Mutations in a minibinder against a bacterial nitroreductase

The target was the bacterial oxygen-insensitive NAD(P)H nitroreductase, also called dihydropteridine reductase.

Target sequence: MDLLQALRTRYATKAYDAARRIPEETVKQLLEALRYSPSSVNAQPWHFIVADDEAGKQRMAKATPDSGSLAYNRSKILQASHVVALCARDELPASYLEEVLNREEQDGRYVDQAAREGFATARAGYVQQHVDAGDVAHWNQKQVYLAQGFLLLSAGLLGVDATPIEGFLPEVFSEEFGLKEKGLTPLVLVSLGFHSDKDANAKAPKSRLTSEVLFSKA

Starting binder sequence: GEEVDFEEARKELRELLDQVGVKSDILLDILIQDFENIPPATVHELLSKMKQDQKFFIMYLAQQQTQ

This is the structural model for those sequences.
């Protein structure tokens, strides 16, 4: 699909056709969009939980109970083909950074051991500055929202409807998936699927501020 | 239990929208469509709260603005 067409026509789907599933090859492409998202110092401070069946979606939907003001989000989870929870790491411990460094070495990022050690020291120092500033969690959460952008755009380009959902109970979600013990914070759920013909939000015009407001020339 | 009279719910939501200066048949359709997927007891609770607390209603509406 043309980029501008995808940008202009994708929207926050509110009603899904539960009978339609995303082809597995397309799901793989969407997950690759998350994996290939850029992050500050390549820290990749995220974890993604994928619900691809009724049981997984029911677990996520516990965080959108059928009572209270978030009940309207429950059907978006249960009727979607897939739901991805985008989580941020609370910290960046040395062991996690070592995993990143090892993968980078395997992929040929370092010409020799001295280069590997130099990059390891630089990244650890950059992370330490955020530790000292007390904003590691906030910094990591910025990276996760960048990954959400890659997912939403990729879905549009692949003809998959998507809905970002902040309206869920994060404490209930964290308990269900043991996220506190894993050092993870759930930030946003993304429902993925195909809109119902009855989705009223498909009829609403998209609105954005004008280019004169949003852009200035350097 | 207590079923929802969706014609009455629509009239009530239209009045609430008018009170906050919102004129949108699409938004009204969205709100009704959400209520059709919510248990009747929850719909009655939400409508009662929206009538009693205008701030709650405005915040509920704001959650519908994502495009």
């Amino acid at each position: 699909m043309d980029l501008l067409q995808a940008l202009r026509t994708r929207y926050a789907t509110k009603a899904y056709d539960a009978a339609r599933r995303i082809p597995e090859e397309t799901v793989k492409q969407l997950l690759e969009a998350l994996r290939y998202s850029p992050s500050s110092v390549n820290a990749q401070p995220w974890h993604f939980i994928v619900a691809d069946d009724e049981a997984g979606k029911q677990r996520m939907a516990k965080a959108t109970p059928d009572s209270g003001s978030l009940a309207y989000n429950r059907s978006k989870i249960l009727q979607a083909s897939h739901v991805v929870a985008l989580c941020a790491r609370d910290e960046l411990p040395a062991s996690y950074l070592e995993e990143v460094l090892n993968r980078e070495e395997q992929d040929g990022r370092y010409v020799d051991q001295a280069a590997r050690e130099g990059f390891a020291t630089a990244r650890a120092g950059y992370v330490q500055q955020h530790v000292d500033a007390g904003d590691v969690a906030h910094w990591n959460q910025k990276q996760v929202y960048l990954a959400q952008g890659f997912l939403l755009l990729s879905a549009g380009l692949l003809g998959v409807d998507a809905t970002p959902i902040e309206g869920f109970l994060p404490e209930v979600f964290s308990e269900e998936f043991g996220l506190k013990e894993k050092g993870l914070t759930p930030l946003v759920l993304v429902s993925l699927g195909f809109h119902s013909d009855k989705d009223a939000n498909a009829k609403a015009p998209k609105s954005r501020l004008t280019s004169e407001v949003l852009f200035s020339k350097a | 239990g207590e079923e929802v009279d969706f014609e009455e719910a629509r009239k009530e939501l239209r009045e609430l929208l008018d009170q906050v200066g919102v004129k949108s048949d699409i938004l009204l359709d969205i709100l009704i469509q959400d209520f059709e997927n919510i248990p009747p007891a929850t719909v009655h609770e939400l409508l009662s709260k929206m009538k009693q607390d205008q701030k709650f209603f405005i915040m509920y509406l704001a959650q519908q603005q994502t495009q």

All structures and binding effects reported here came from computation, and none was measured.

Trial 1. The first variant was I30→K + P39→Q + Q64→E. Binder I30, in helix 2, lay against target K14, A200 and N201, loop residue P39 touched target D66, and Q64, in helix 4, hydrogen-bonded to K14 and touched Y72. Relative to the start, the mutations were predicted to be strongly detrimental to binding. No reliable complex emerged. A lysine beside target K14 may have brought like charges together, though the mutations could not be judged separately.

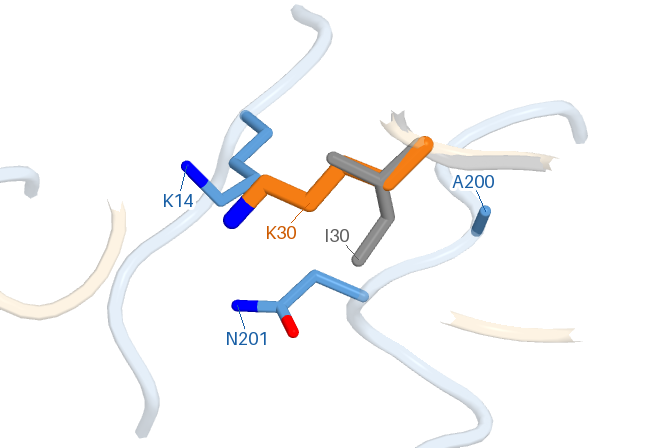
I30→K near target K14, A200 and N201, overlaid on the earlier pose, with the old side chain gray, the new one orange and target residues blue. Each close-up shows one of several predicted models, with close polar atoms joined by dashes; the description keeps to bonds found in a majority of the models.

Trial 2. In L46→R + Q67→G, the helix 3 leucine had touched target S69, and the terminal glutamine had rested against K206 and S207, hydrogen-bonding to R208 and the S207 backbone. The computed verdict was a severe destabilization of binding. The binder could not be placed with confidence. Glycine has no side chain to reach that target loop, and arginine may have been too long and charged for the spot beside S69.

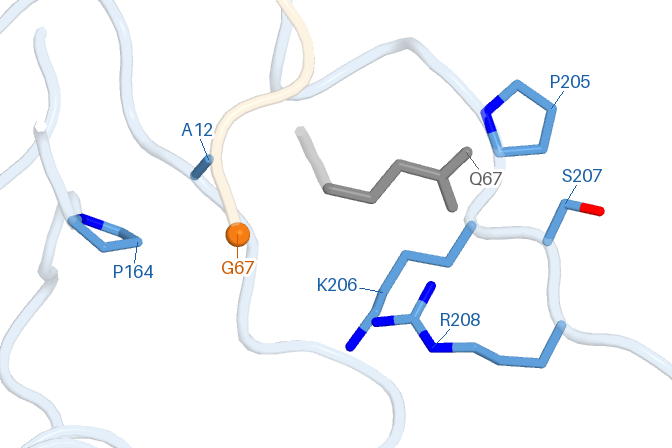
Q67→G near target K206, S207 and R208, overlaid on the earlier pose.

Trial 3. Y60→L + Q64→L changed two helix 4 residues that met target Y72; Y60 also touched S69, and Q64 bonded to K14. For this variant, the modelled interface bound worse. Both leucines reached Y72, but their positions lost the S69 contact and the K14 bond, and binder I38 parted from Y72. Nonpolar contact with the ring apparently did not make up for these losses.

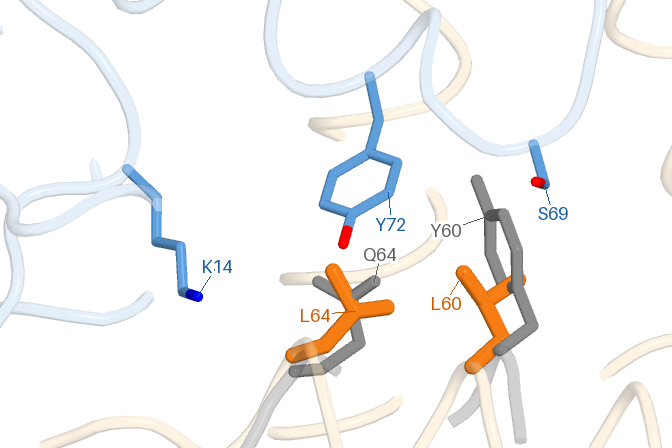
Y60→L + Q64→L with target K14, S69 and Y72.

Trial 4. I38→M + Q63→M replaced a loop residue lying against target A71 and Y72, and a helix 4 residue that touched and hydrogen-bonded to Y72. The model suggested that the pair left recognition of the target about the same, and it was not kept. The flexible methionines preserved the nonpolar contacts, while the hydrogen bond disappeared, binder L46 left S69, and Y60 left S69 and Y72. That bond therefore seemed dispensable here.

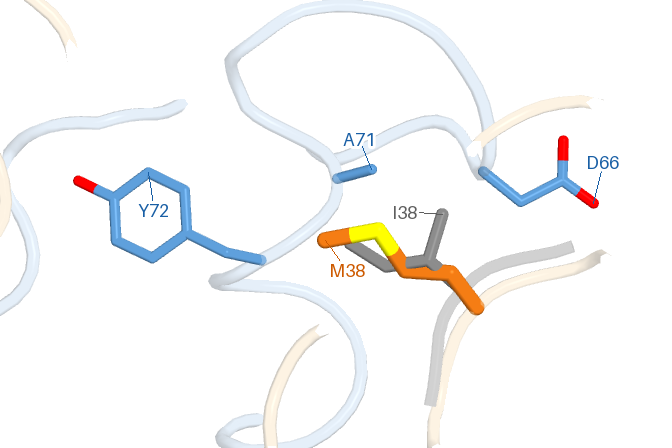
I38→M with target D66, A71 and Y72.

Trial 5. I38→Y + Y60→H + Q67→R altered the binder's contacts with target A71 and Y72, with S69 and Y72, and with the K206–R208 loop, respectively. With these mutations present, the binder's hold was expected to loosen greatly. Its bound position became uncertain. Arginine could have been repelled by target K206 and R208, and tyrosine may have crowded the space that isoleucine filled.

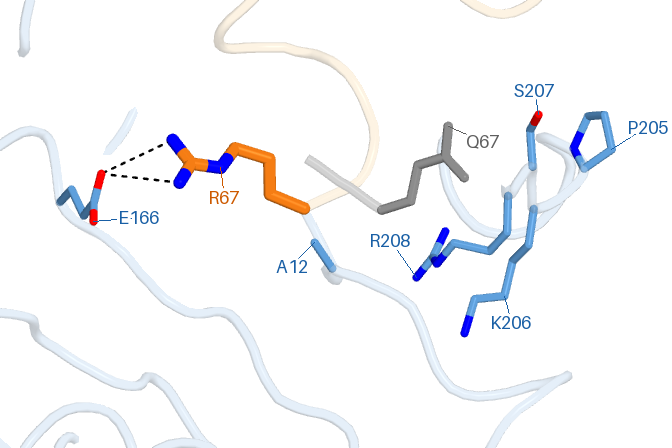
Q67→R with target E166, K206, S207 and R208.

Trial 6. F56→G + Y60→F changed two aromatic residues of helix 4, both touching target S69, with Y60 also against Y72. The model estimated that the pair diminished binding. G56 made no lasting contact, and F60 kept only Y72. Binder Q63 lost its packing against Y72, while Q33 gained a bond to the A200 backbone. Uncovering S69 was a plausible cost, and glycine may also have weakened the helix.

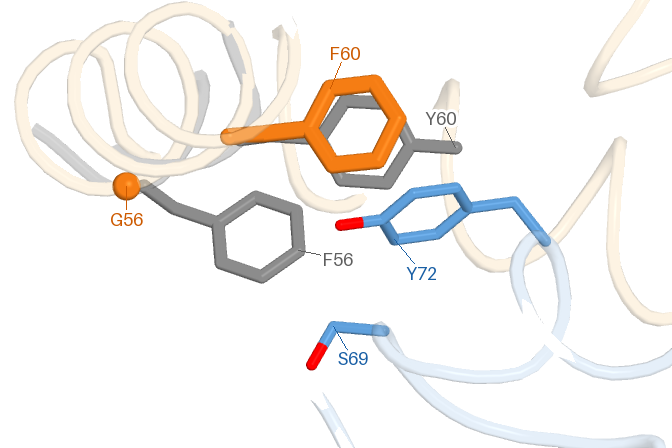
F56→G + Y60→F with target S69 and Y72.

Trial 7. The next variant was D34→W + E45→R + L46→F. Binder D34, in helix 2, lay against target Y72, while in helix 3 E45 grazed G68 and L46 touched S69. The combination was judged likely to harm binding greatly. It yielded no dependable bound structure. All three side chains grew, suggesting crowding along the target's G68–Y72 stretch.

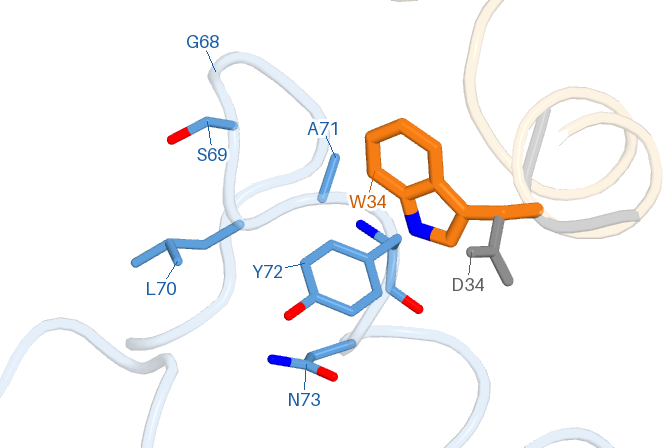
D34→W near target G68 through N73, overlaid on the earlier pose.

Trial 8. L46→F + Q67→H placed rings at the binder's contacts with target S69 and the K206–R208 loop. The prediction was again strongly destabilizing for binding. No trustworthy complex was obtained. Phenylalanine may have fitted poorly beside S69, or the more rigid histidine may have missed glutamine's hydrogen bonds.

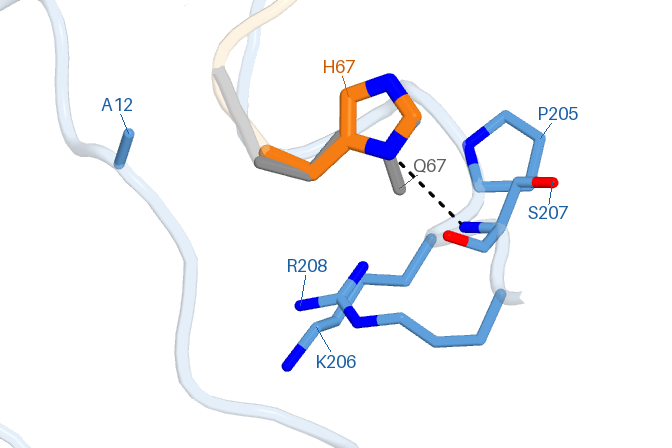
Q67→H with target A12 and P205 through R208.

Trial 9. D34→R + Q63→R + Q64→P replaced three binder residues around target Y72, of which Q63 bonded to Y72 and Q64 to K14. This variant was predicted to bind far worse. Its placement was unresolved. The arginines added positive charge near target K14 and K76, and proline could have distorted the end of helix 4.

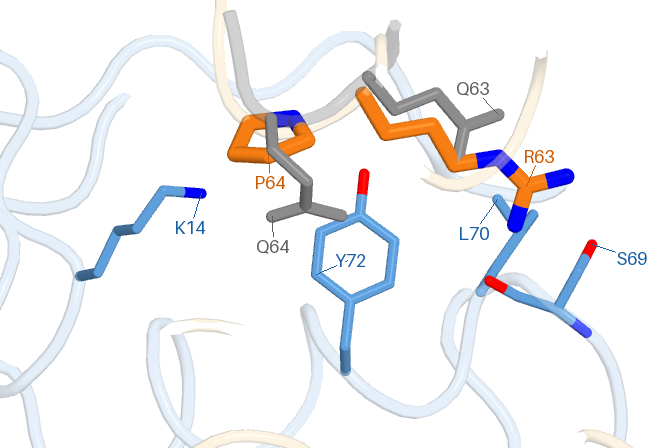
Q63→R + Q64→P near target K14, S69 and Y72, overlaid on the earlier pose.

Trial 10. In I26→M + F56→L, the helix 2 isoleucine had rested on target K203 and A204, and the phenylalanine on S69. The model suggested that the pair severely hindered recognition. No convincing binding mode remained. Both mutations preserved nonpolar character, so shape may have mattered, but the contacts did not explain so large a loss.

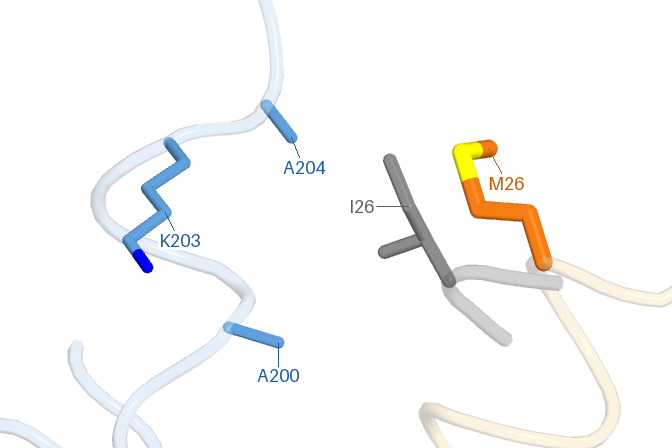
I26→M with target A200, K203 and A204.

Trial 11. I26→P + D29→K + I30→V all fell in helix 2. Binder I26 met target K203 and A204, D29 only brushed A200, and I30 met K14, A200 and N201. Given these mutations, the computed hold on the target loosened sharply. The model found no secure placement. Proline may have disturbed the helix, valine shortened a contacting side chain, and lysine added positive charge near a lysine-rich target segment.

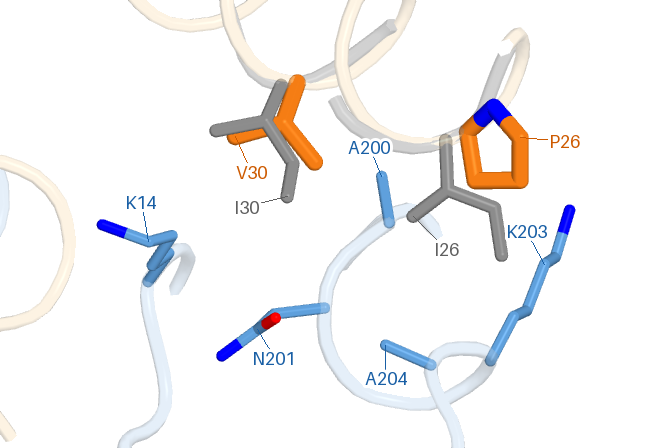
I26→P + I30→V near target K14, A200, N201, K203 and A204, overlaid on the earlier pose.

Trial 12. I30→L + N37→I changed helix 2 where it met target K14, A200 and N201, and where it met S75. The mutations were estimated to reduce binding. Both new residues kept those partners, but binder I38 and Y60 lost Y72, and Q33 moved its bond from the backbone of K198 to that of A200. A shift in packing around Y72 may have been responsible. The starting sequence remained the best design so far.

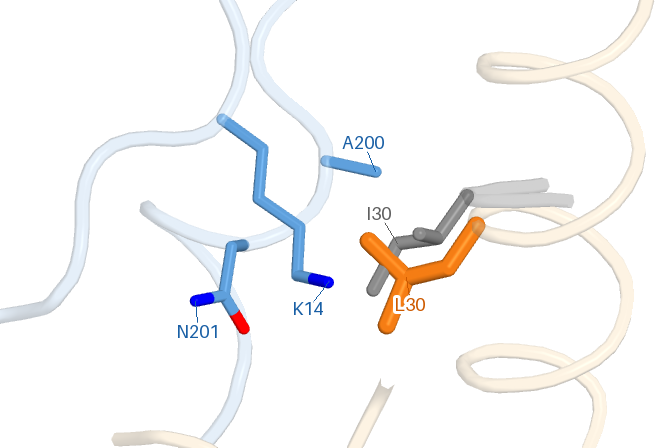
I30→L with target K14, A200 and N201.

Trial 13. G1→M + Q64→V + Q65→Y replaced two binder loop residues without lasting target contacts, along with the glutamine that bonded to target K14 and touched Y72. The set was predicted to benefit binding and became the best design so far. V64 lay against Y72 and bonded to K14 through its own backbone, Y65 reached A204, and M1 stayed clear of the target. Binder D34 gained a salt bridge with K14, Q33 added a bond to the A200 backbone, Q63 now bonded to Y72 through its backbone, and T66 left A12. Compact valine may have let the main chain approach K14, but Y65 could equally have contributed.

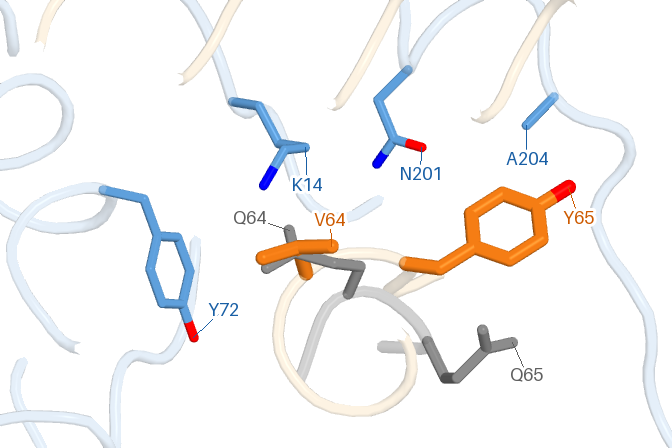
Q64→V + Q65→Y with target K14, Y72, N201 and A204.

Trial 14. I38→M + V64→Q changed the binder's contact with target A71 and Y72 and reverted the valine that met K14 and Y72. Against the new best design so far, the computed effect was destabilizing for binding. M38 kept its partners, but Q64 touched only Y72. Binder D34 moved its salt bridge from K14 to K76, and Q33 lost its A200 bond, although I26 reached A200. Since I38→M had been tolerated in trial 4, losing valine was the likelier cause, though it was not tested alone.

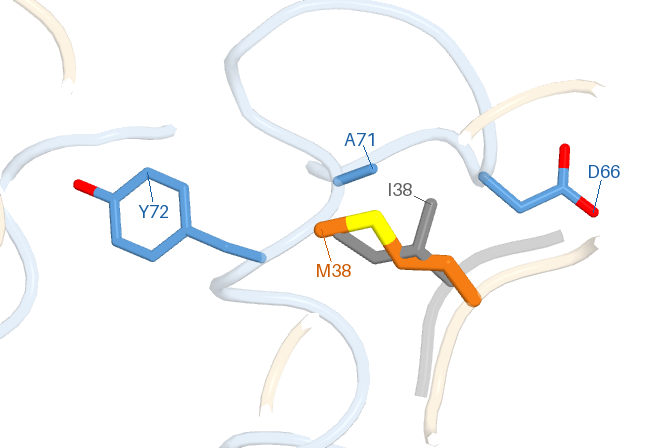
I38→M with target D66, A71 and Y72.

Trial 15. In Q33→E + L46→V + Y60→N, the helix 2 glutamine had bonded to the backbone of target K198 and A200, and the other two residues had touched S69. The resulting interface was expected to bind far worse. The complex could not be modelled reliably. Glutamate cannot donate hydrogen bonds to backbone carbonyls, and the two smaller side chains may have left a gap over S69.

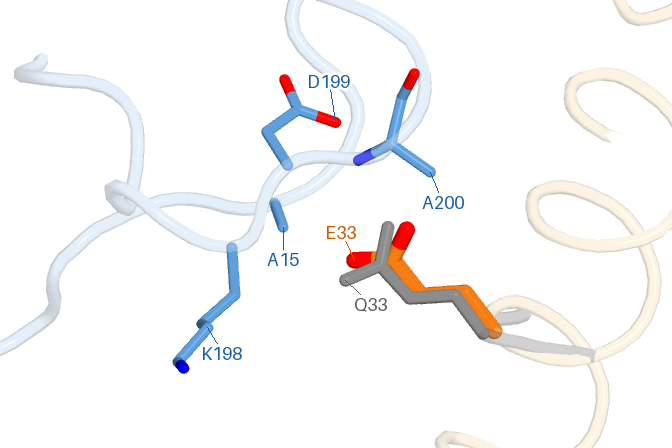
Q33→E near target A15, K198, D199 and A200, overlaid on the earlier pose.

Trial 16. P39→L + Q63→E replaced the binder proline against target D66 and the glutamine that touched Y72 and bonded to it through its backbone. The model suggested that this hindered recognition. L39 retained D66, while E63 kept the bond but lost the packing. Binder I30 and D34 both left K14, with D34 turning to K76, and Q33 lost its A200 bond. Removing proline may have loosened the loop, or a charge may have been unwelcome beside Y72.

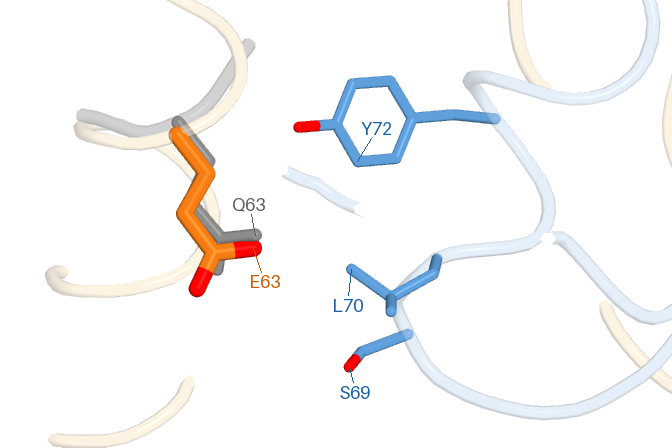
Q63→E with target S69, L70 and Y72.

Trial 17. Q33→H + I58→K replaced the glutamine bonded to the backbone of target K198 and A200, and a helix 4 residue with no persistent target contact. With both present, the binder's hold was predicted to tighten, and they were kept. H33 traded the hydrogen bonds for packing against A15 and K198, while K58 remained out of contact. Binder T66 gained a bond to K14, I26 reached A200 as I30 left it, and D34 switched from K14 to K76. That switch had also occurred in weaker variants, so the histidine ring's fit was a likelier explanation, although an indirect effect of K58 remained possible.

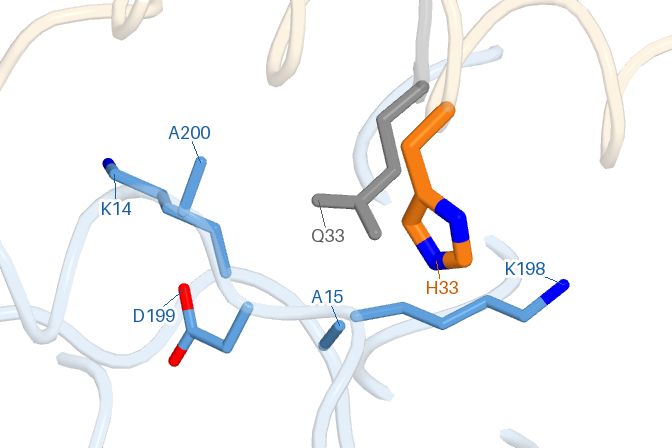
Q33→H with target K14, A15, K198, D199 and A200.

The best design overall carried G1→M + Q33→H + I58→K + Q64→V + Q65→Y. Its interface was modelled with confidence, and its predicted binding was far better than that of the start.

Final binder sequence: MEEVDFEEARKELRELLDQVGVKSDILLDILIHDFENIPPATVHELLSKMKQDQKFFKMYLAQVYTQ

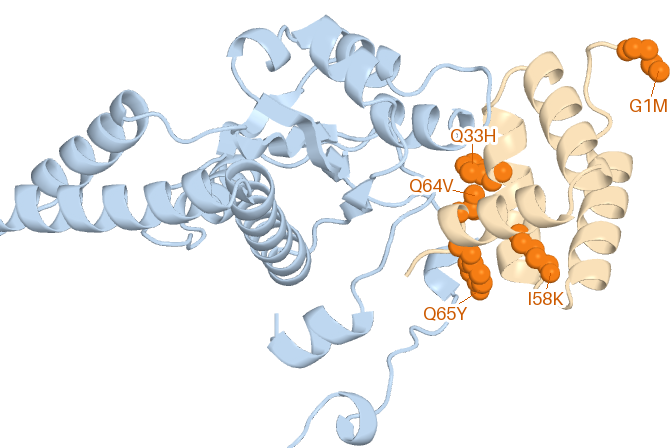
The final complex, with the target pale blue, the binder pale orange and side chains differing from the start as orange spheres.

Because every trial combined mutations, preferences at single positions remained inferences. The predictions favored enclosing target Y72 with binder I38, an aromatic Y60, a compact V64 and D34, whose negative charge could pair with a nearby target lysine. They favored retaining nonpolar L46 and F56 over S69, P39 and T42 at D66, and polar N37 by S75 and Q79. Along the target's K198–A204 segment and neighboring K14 and A15, they favored isoleucines at binder positions 26 and 30 and histidine at 33. At the binder's tail, they favored hydrogen bonding from T66 to K14 and from a neutral Q67 to S207 and R208. They disfavored variants that brought positive charge toward the target's lysines and R208, put proline or glycine into the contacting helices, or resized the side chains over S69.